Editing a nanobody against a ribonuclease P protein

An arginine on a helix marked this site, its positive charge sitting beside a nonpolar patch of proline, phenylalanine, leucine and alanine. The target was the protein component of ribonuclease P from Rhodospirillales, and the binder was a nanobody of 121 residues. All structures were modelled, and every statement about binding came from a prediction of the interface, with nothing measured.

Target sequence: MAAPDHEVGRLMRRPEFLAVAGTRRKHVAPGLILQVRRHDDKQRPAVGGPPIRFGLTASRKVGNAVVRNRARRRLREAARQLLSTHAAPGHDFVLVARGGTAERPWTDLLGDLTAGLKRLGLWREAEG

Starting nanobody: QVQLVESGGGSVQAGGSLRLSCAASGVSLSSLEVGWFRQAPGKQREFVAAITASGSGEYYADSVKGRFTITRDNAKNTMYLQMDSLKPEDTAVYYCNAFRVVNGFYFFLYWGQGTQVTVSS

This is the structural model for those sequences.
């Protein structure tokens, strides 16, 4: 079987983030919160776009600008490592930073995202 | 007791218009962000429109932009969704809600019971 790496895009606009949050499908972990929305039929017919997209949020209550930037970079890298290979296609995700995101050990942060995808039923094994 | 009550739903031919209302009691909408979501049978709940607490920002899903207009009347503790150029794809139960954004989270504090909108081709 061919390995199913999928193109991964970004959410950038507030309506896109609201759409994902409004599904109330989420998993809360120590290093992040993972929210998800399945693409609907309107998106599919209109789209040449990525089958997976993700957005990042890090409010000012996560910490100062340095802490927030570190949290965002770490979540972005976790998404880049896991989503193209392991996330079910046809979904938008939002990764929400928490107070511990910037300092959580890297393997634990990846584990949090993995657990979130598994808990939401959206984890796919690479190569079977 | 906080309640959000939707009204104004109904059946309409494609191309027609409807105006939904959402009246709140037990909470002041002026301190919250408010919005509309919809859910068609067999589909997940979908964002439609939202308006900020100040009333200075309006946000729309791409599928309704240019056709739907959200407004609020804080004196009446009510918000509205004007829906024009309706399409069969707009058929759904429409829910109003009130929410806050705290620490990067959307807290959907209150939801209405929903009002049916049906658009016939």
């Amino acid at each position: 079987m061919a390995a199913p790496d999928h193109e991964v895009g970004r959410l950038m606009r507030r309506p896109e983030f609201l759409a994902v949050a409004g599904t109330r499908r989420k998993h809360v972990a120590p290093g992040l919160i993972l929210q998800v929305r399945r693409h609907d039929d309107k998106q599919r017919p209109a789209v040449g776009g990525p089958p997976i997209r993700f957005g990042l949020t890090a409010s000012r209550k996560v910490g100062n600008a340095v802490v927030r930037n570190r949290a965002r970079r770490r979540l972005r890298e976790a998404a880049r490592q896991l989503l193209s290979t392991h996330a079910a296609p046809g979904h938008d995700f939002v990764l929400v930073a928490r107070g511990g995101t910037a300092e959580r050990p890297w393997t634990d942060l990846l584990g949090d995202l993995t657990a979130g995808l598994k808990r939401l039923g959206l984890w796919r094994e690479a190569e079977g | 007791q906080v309640q959000l009550v939707e009204s104004g739903g109904g059946s309409v031919q494609a191309g027609g218009s409807l105006r939904l209302s959402c009246a709140a009691s037990g909470v002041s909408l002026s301190s919250l962000e408010v919005g509309w979501f919809r859910q068609a049978p067999g589909k997940q709940r979908e964002f439609v429109a939202a308006i900020t607490a100040s009333g200075s920002g309006e946000y729309y899903a791409d599928s309704v932009k240019g056709r739907f207009t959200i407004t609020r009347d804080n004196a009446k503790n009510t918000m509205y969704l004007q829906m024009d150029s309706l399409k069969p794809e707009d058929t759904a139960v429409y829910y109003c809600n009130a929410f806050r954004v705290v620490n990067g989270f959307y807290f959907f504090l209150y939801w209405g019971q929903g009002t049916q909108v049906t658009v016939s081709s």

Numbering ran sequentially along each chain, with no antibody scheme applied. The arginine was target R14, which began in a salt bridge with binder E33 in CDR1. Binder Y59 in CDR2 lay against target R14 and P15, while framework F37 and F47 covered more of the same helix. From CDR3, F99, Y106 and F108 met the helix between target F17 and G22, F105 rested on the strand residues I33 and V96, and N103 reached the loop at S59. A script chose the edits, making each variant from the running best.

The G104→N edit was predicted to strengthen binding. Binder G104 in CDR3 had only grazed target T57, and the asparagine did the same, so the contacts did not explain the gain. Asparagine allows less backbone freedom than glycine and may have steadied the loop. N104 was carried forward.

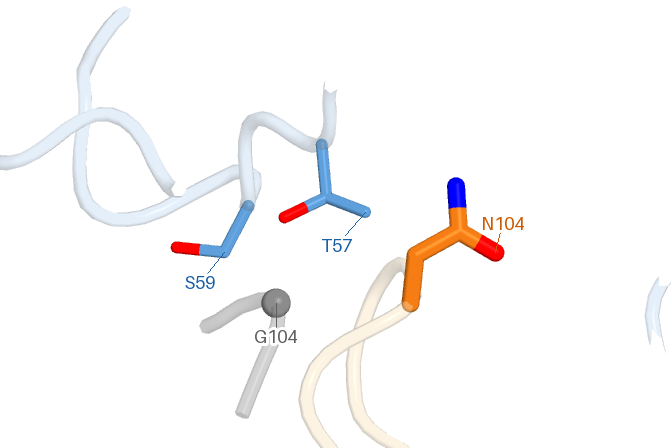
G104→N near target T57 and S59, with the old side chain gray, the new one orange and the target's residues blue. The close-ups each come from a single predicted structure, whose polar contacts are dashed; some don't hold up in repeat predictions, and the text doesn't count them.

The N103→T + Y106→H variant was computed to reduce affinity sharply. Binder N103 had rested against target S59, and Y106 against L18 and A21, but the variant could not be placed reliably. A smaller, more polar histidine might have suited that nonpolar patch poorly, although the threonine could also have contributed. Both edits were dropped.

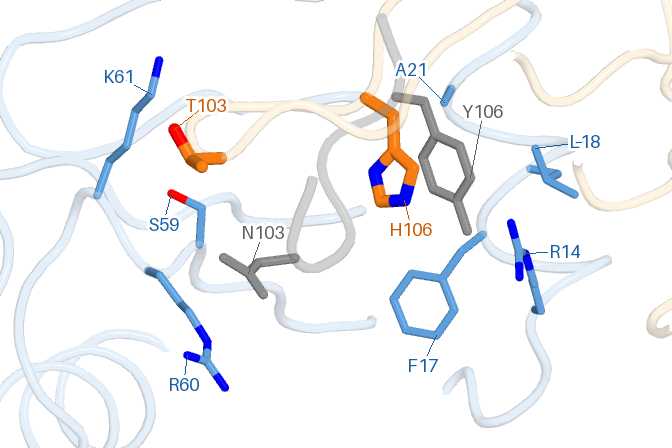
N103→T + Y106→H laid onto the earlier pose, near target L18, A21 and S59.

With Y59→F, the binder was expected to hold the target about as tightly as before. Binder Y59 had lain against target R14 and P15 and, in the running best, hydrogen-bonded to R14. Phenylalanine kept the ring contacts without the bond, and a separate contact between binder E89 and target K42 disappeared. The hydroxyl therefore seemed to add little. The running best kept its tyrosine.

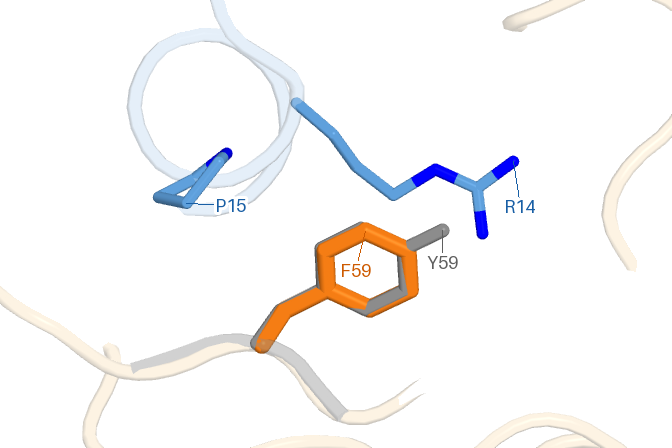
Y59→F beside target R14 and P15.

According to the prediction, Y59→G + F99→A made the binder much worse at holding the target. The edits removed the ring over target R14 and P15 and the ring against L18, and no dependable arrangement of the complex emerged. Lost cover over the helix was a likely cause, but the two shares could not be separated. Neither edit was kept.

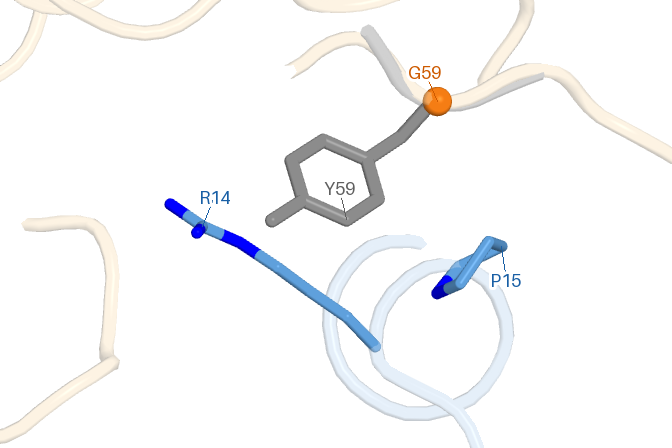
Y59→G laid onto the earlier pose, beside target R14 and P15.

The N103→L + F105→L variant was set against the running best, and its modelled binding was weaker. Binder L103 kept the contact with target S59 and added R60, while L105 still met V96 as phenylalanine had. The contacts gave no clear reason for the decline. Leucine may have covered the strand less well than a flat ring, or been a poor match for the polar loop. The variant was discarded.

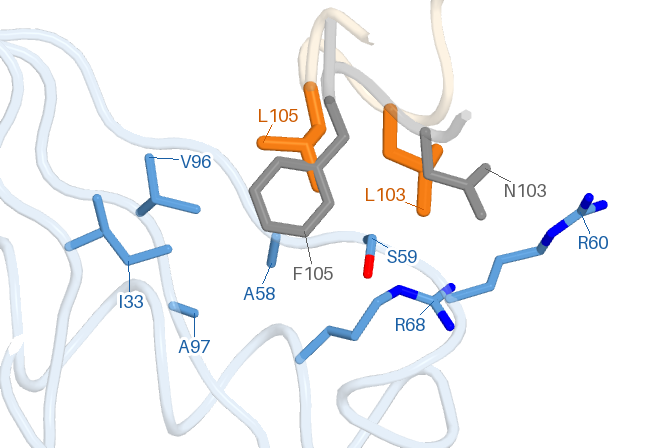
N103→L + F105→L near target S59, R60 and V96.

The predicted effect of F105→Y + Y106→T was to weaken binding. Binder F105 had touched target V96, and Y106 had covered L18 and A21; afterwards the binder's position was uncertain. Threonine is too short to span the surface a ring covers, which offered one explanation, but the pairing left the tyrosine at 105 untested on its own. The running best was unchanged.

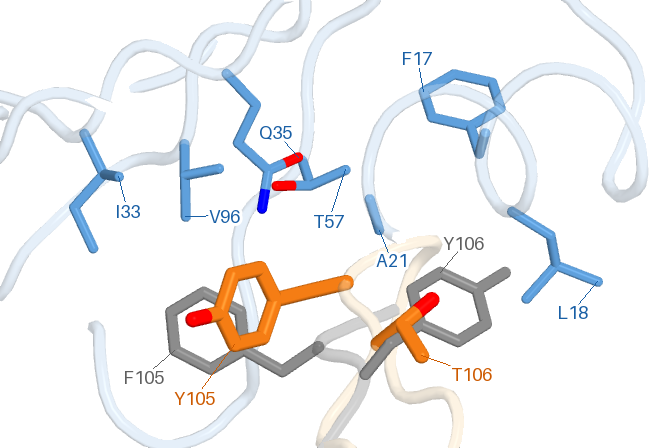
F105→Y + Y106→T near target L18, A21 and V96.

The F99→Q variant was computed to lower affinity greatly. Binder F99, at the beginning of CDR3, had sat against target L18, and with glutamine there the model found no trustworthy placement. This single edit suggested that the position needed a large nonpolar side chain, since a leucine side chain offers an amide no hydrogen-bonding partner. F99 stayed.

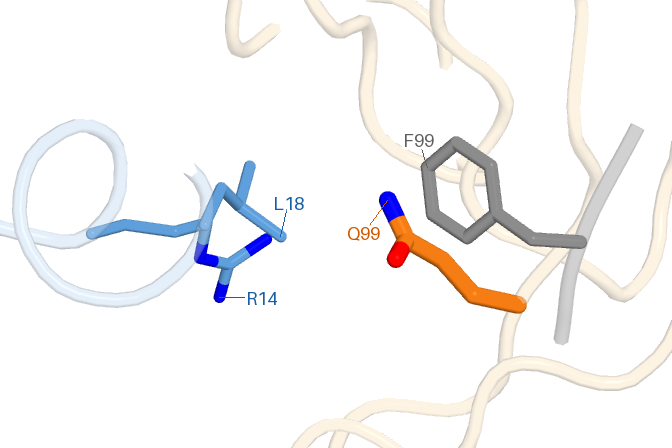
F99→Q near target R14 and L18.

Once E33→D + N104→G was applied, the binder was expected to bind far more loosely. Binder E33 had paired with target R14, and N104 had brushed T57; the variant's contacts could not be read with confidence. Aspartate keeps the charge with a shorter reach, and glycine undid the earlier favorable edit, so either could have contributed. Both were rejected.

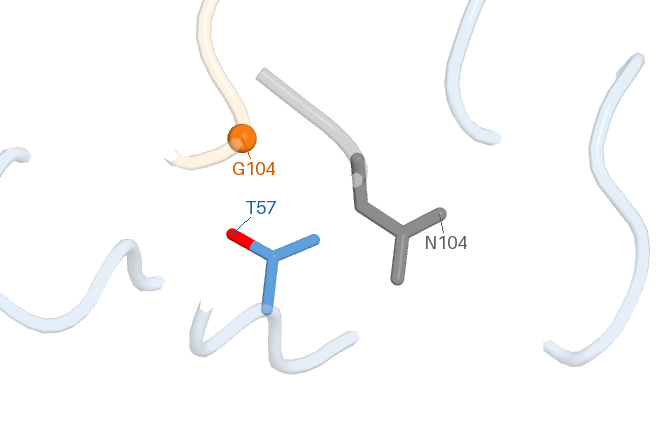
N104→G near target T57.

By the prediction, E33→Q + Y106→F left the binder much less able to hold the target. Glutamine removed the charge opposite target R14, and phenylalanine removed the hydroxyl from the ring over L18 and A21. No reliable model of the complex resulted. Both pairs that altered binder E33 had fared badly, which cast suspicion on that position without isolating it. The pair was not retained.

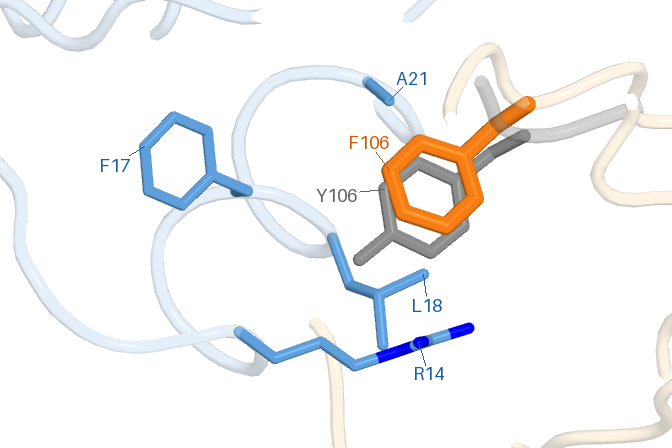
Y106→F near target R14, F17, L18 and A21.

Compared with the running best, F105→A had weaker predicted binding. The binder's phenylalanine had rested on target V96, and the alanine variant had no well-defined placement. As a lone edit, it implied that a methyl group was too little to cover this part of the strand. The ring was kept.

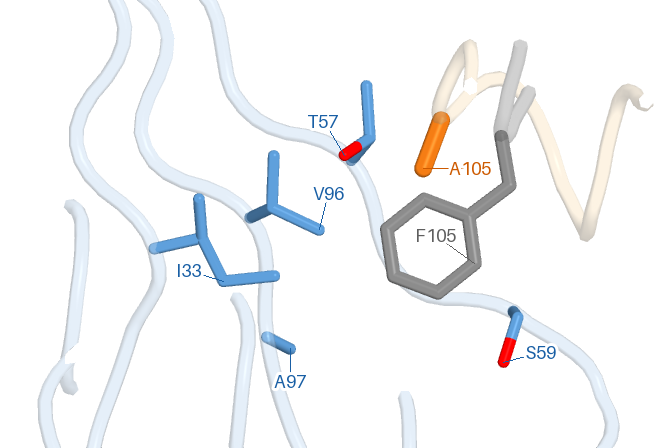
F105→A near target I33, T57 and V96.

The N104→I + Y106→H pair was predicted to weaken binding greatly. Binder N104 had skimmed target T57 and Y106 had lain over L18 and A21, but the new contacts were unresolved. Histidine at 106 had again accompanied a large loss, consistent with a poor fit to the nonpolar patch, although a branched isoleucine might also have disturbed the loop. Neither edit went forward.

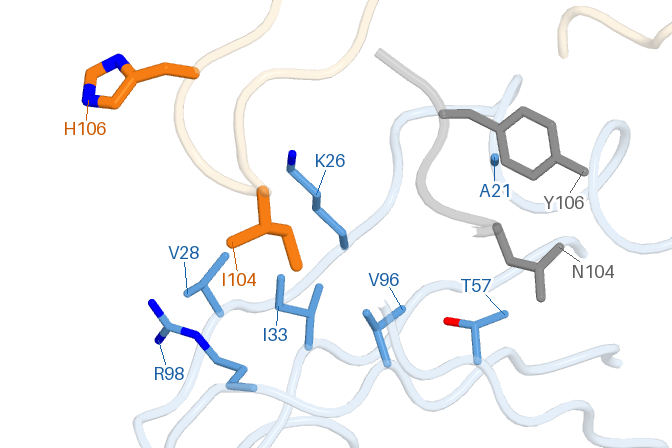
N104→I + Y106→H laid onto the earlier pose, near target A21, I33, T57 and V96.

The V102→F + Y106→F variant was computed to enhance affinity. Binder V102 had hardly reached target S59, whereas F102 lay against S59 and R60, where a ring could suit the arginine's long side chain. F106 kept L18 and A21 and added R14 and F17. Around target R14, binder V101 gained a contact and N104 a hydrogen bond, while the salt bridge from E33 was lost.

Neither edit could take the credit alone. Still, the result suggested that 106 could do without its hydroxyl, and that the salt bridge was dispensable when CDR3 met R14 instead. This variant became the running best.

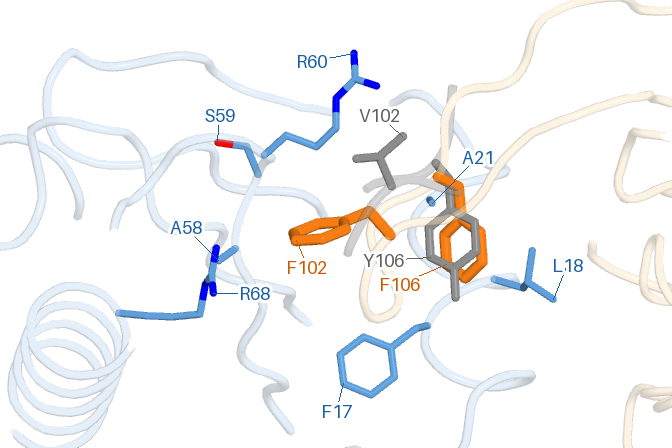
V102→F + Y106→F near target F17, L18, A21, S59 and R60.

With F102→V + F106→D, the binder was expected to attach much more weakly. Binder F102 had met target S59 and R60, and F106 had covered R14, F17, L18 and A21; the model could no longer settle on a position. Even with an arginine nearby, burying a carboxylate on that largely nonpolar patch was probably costly, and the ring at 102 was gone too. Both phenylalanines stayed.

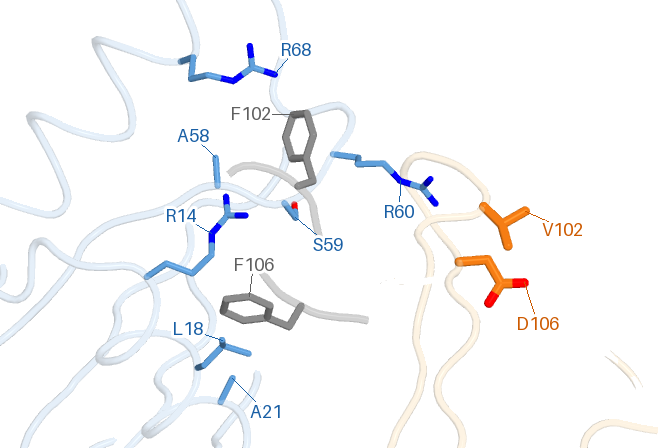
F102→V + F106→D laid onto the earlier pose, near target R14, L18, A21 and R60.

According to the prediction, F105→Y + F107→Y made the binder better at holding the target. Binder Y105 kept the contacts with target S59 and V96 and added T57. At 107, a simple contact with R60 gave way to a hydrogen bond to its backbone. Tyrosine plausibly suited this border between strand and polar loop by offering both a ring and a hydroxyl. The two edits were carried forward together, their separate effects unknown.

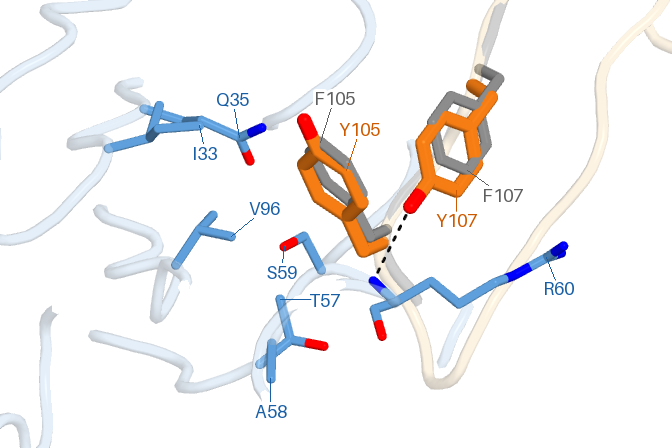
F105→Y + F107→Y near target T57, S59, R60 and V96.

Set against the running best, F102→V + Y105→V was far inferior in modelled binding. Binder V102 only skimmed target S59 and R60, and V105 only skimmed T57, S59 and V96, where the rings had sat closely. The binder also lost the D62 salt bridge to target R13, the N103 backbone hydrogen bond to T57 and the N104 hydrogen bond to R14. The short side chains seemed to loosen the interface well beyond their own positions. The variant was dropped.

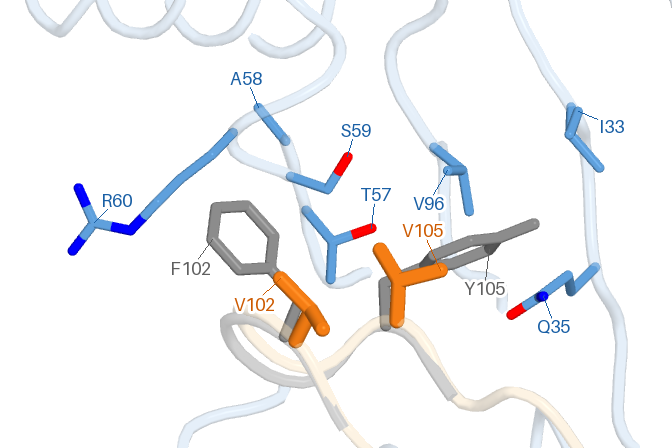
F102→V + Y105→V near target T57, S59, R60 and V96.

The V101→T edit was predicted to leave binding about as it was. Threonine kept the binder's contact with target R14 and added a hydrogen bond to it, and the E33 salt bridge returned. However, the hydrogen bonds from binder N103 to target T57 and from N104 to R14 disappeared. The gains and losses apparently offset each other, and V101 was retained.

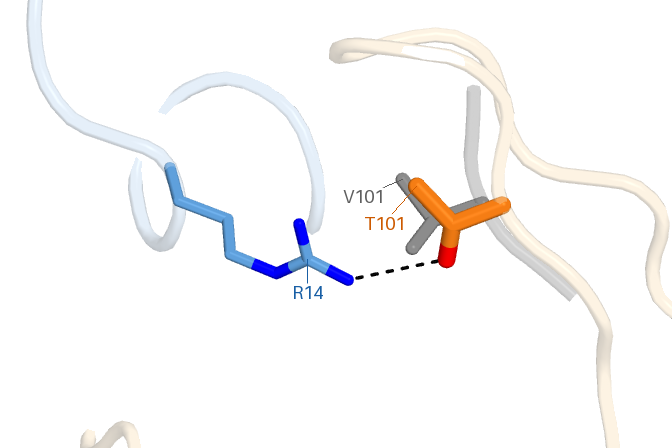
V101→T beside target R14.

The best design overall carried V102→F, G104→N, F105→Y, Y106→F and F107→Y, all in CDR3. Its predicted binding was far better than that of the starting design, although confidence in the modelled interface was only moderate.

Final nanobody: QVQLVESGGGSVQAGGSLRLSCAASGVSLSSLEVGWFRQAPGKQREFVAAITASGSGEYYADSVKGRFTITRDNAKNTMYLQMDSLKPEDTAVYYCNAFRVFNNYFYFLYWGQGTQVTVSS

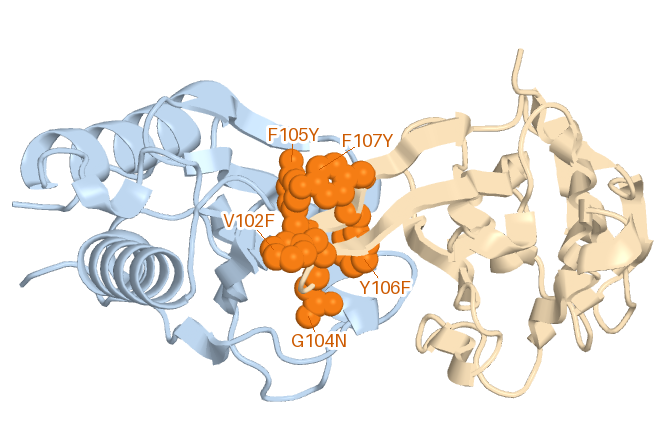
The whole final complex, with the target pale blue, the binder pale orange and the side chains that differ from the start as orange spheres.

The predictions favored a binder with an aromatic CDR3 spanning the target's helix, strands and adjoining loop. On the helix, they favored phenylalanine at binder 99 against target L18, and a ring at 106 over F17, L18 and A21, with phenylalanine in the best design. Framework F37 and F47 and the CDR3 residue F108 also covered this helix but were never varied. On the strands and loop, the preferred combination was Y105 over target T57, S59 and V96, F102 against S59 and R60, and Y107 bonded to the R60 backbone. Asparagine was favored over glycine at 104, where it eventually hydrogen-bonded to target R14, and either tyrosine or phenylalanine served at binder 59.

The predictions disfavored trading these rings for small, polar or charged side chains, most clearly at 99 and 105, where single edits tested the point. Binder E33 seemed best left alone, though it was only changed in pairs and its salt bridge was absent from the final model. Adding or removing a hydroxyl bond to target R14 made little computed difference, whereas keeping broad aromatic cover across the site accompanied every predicted gain.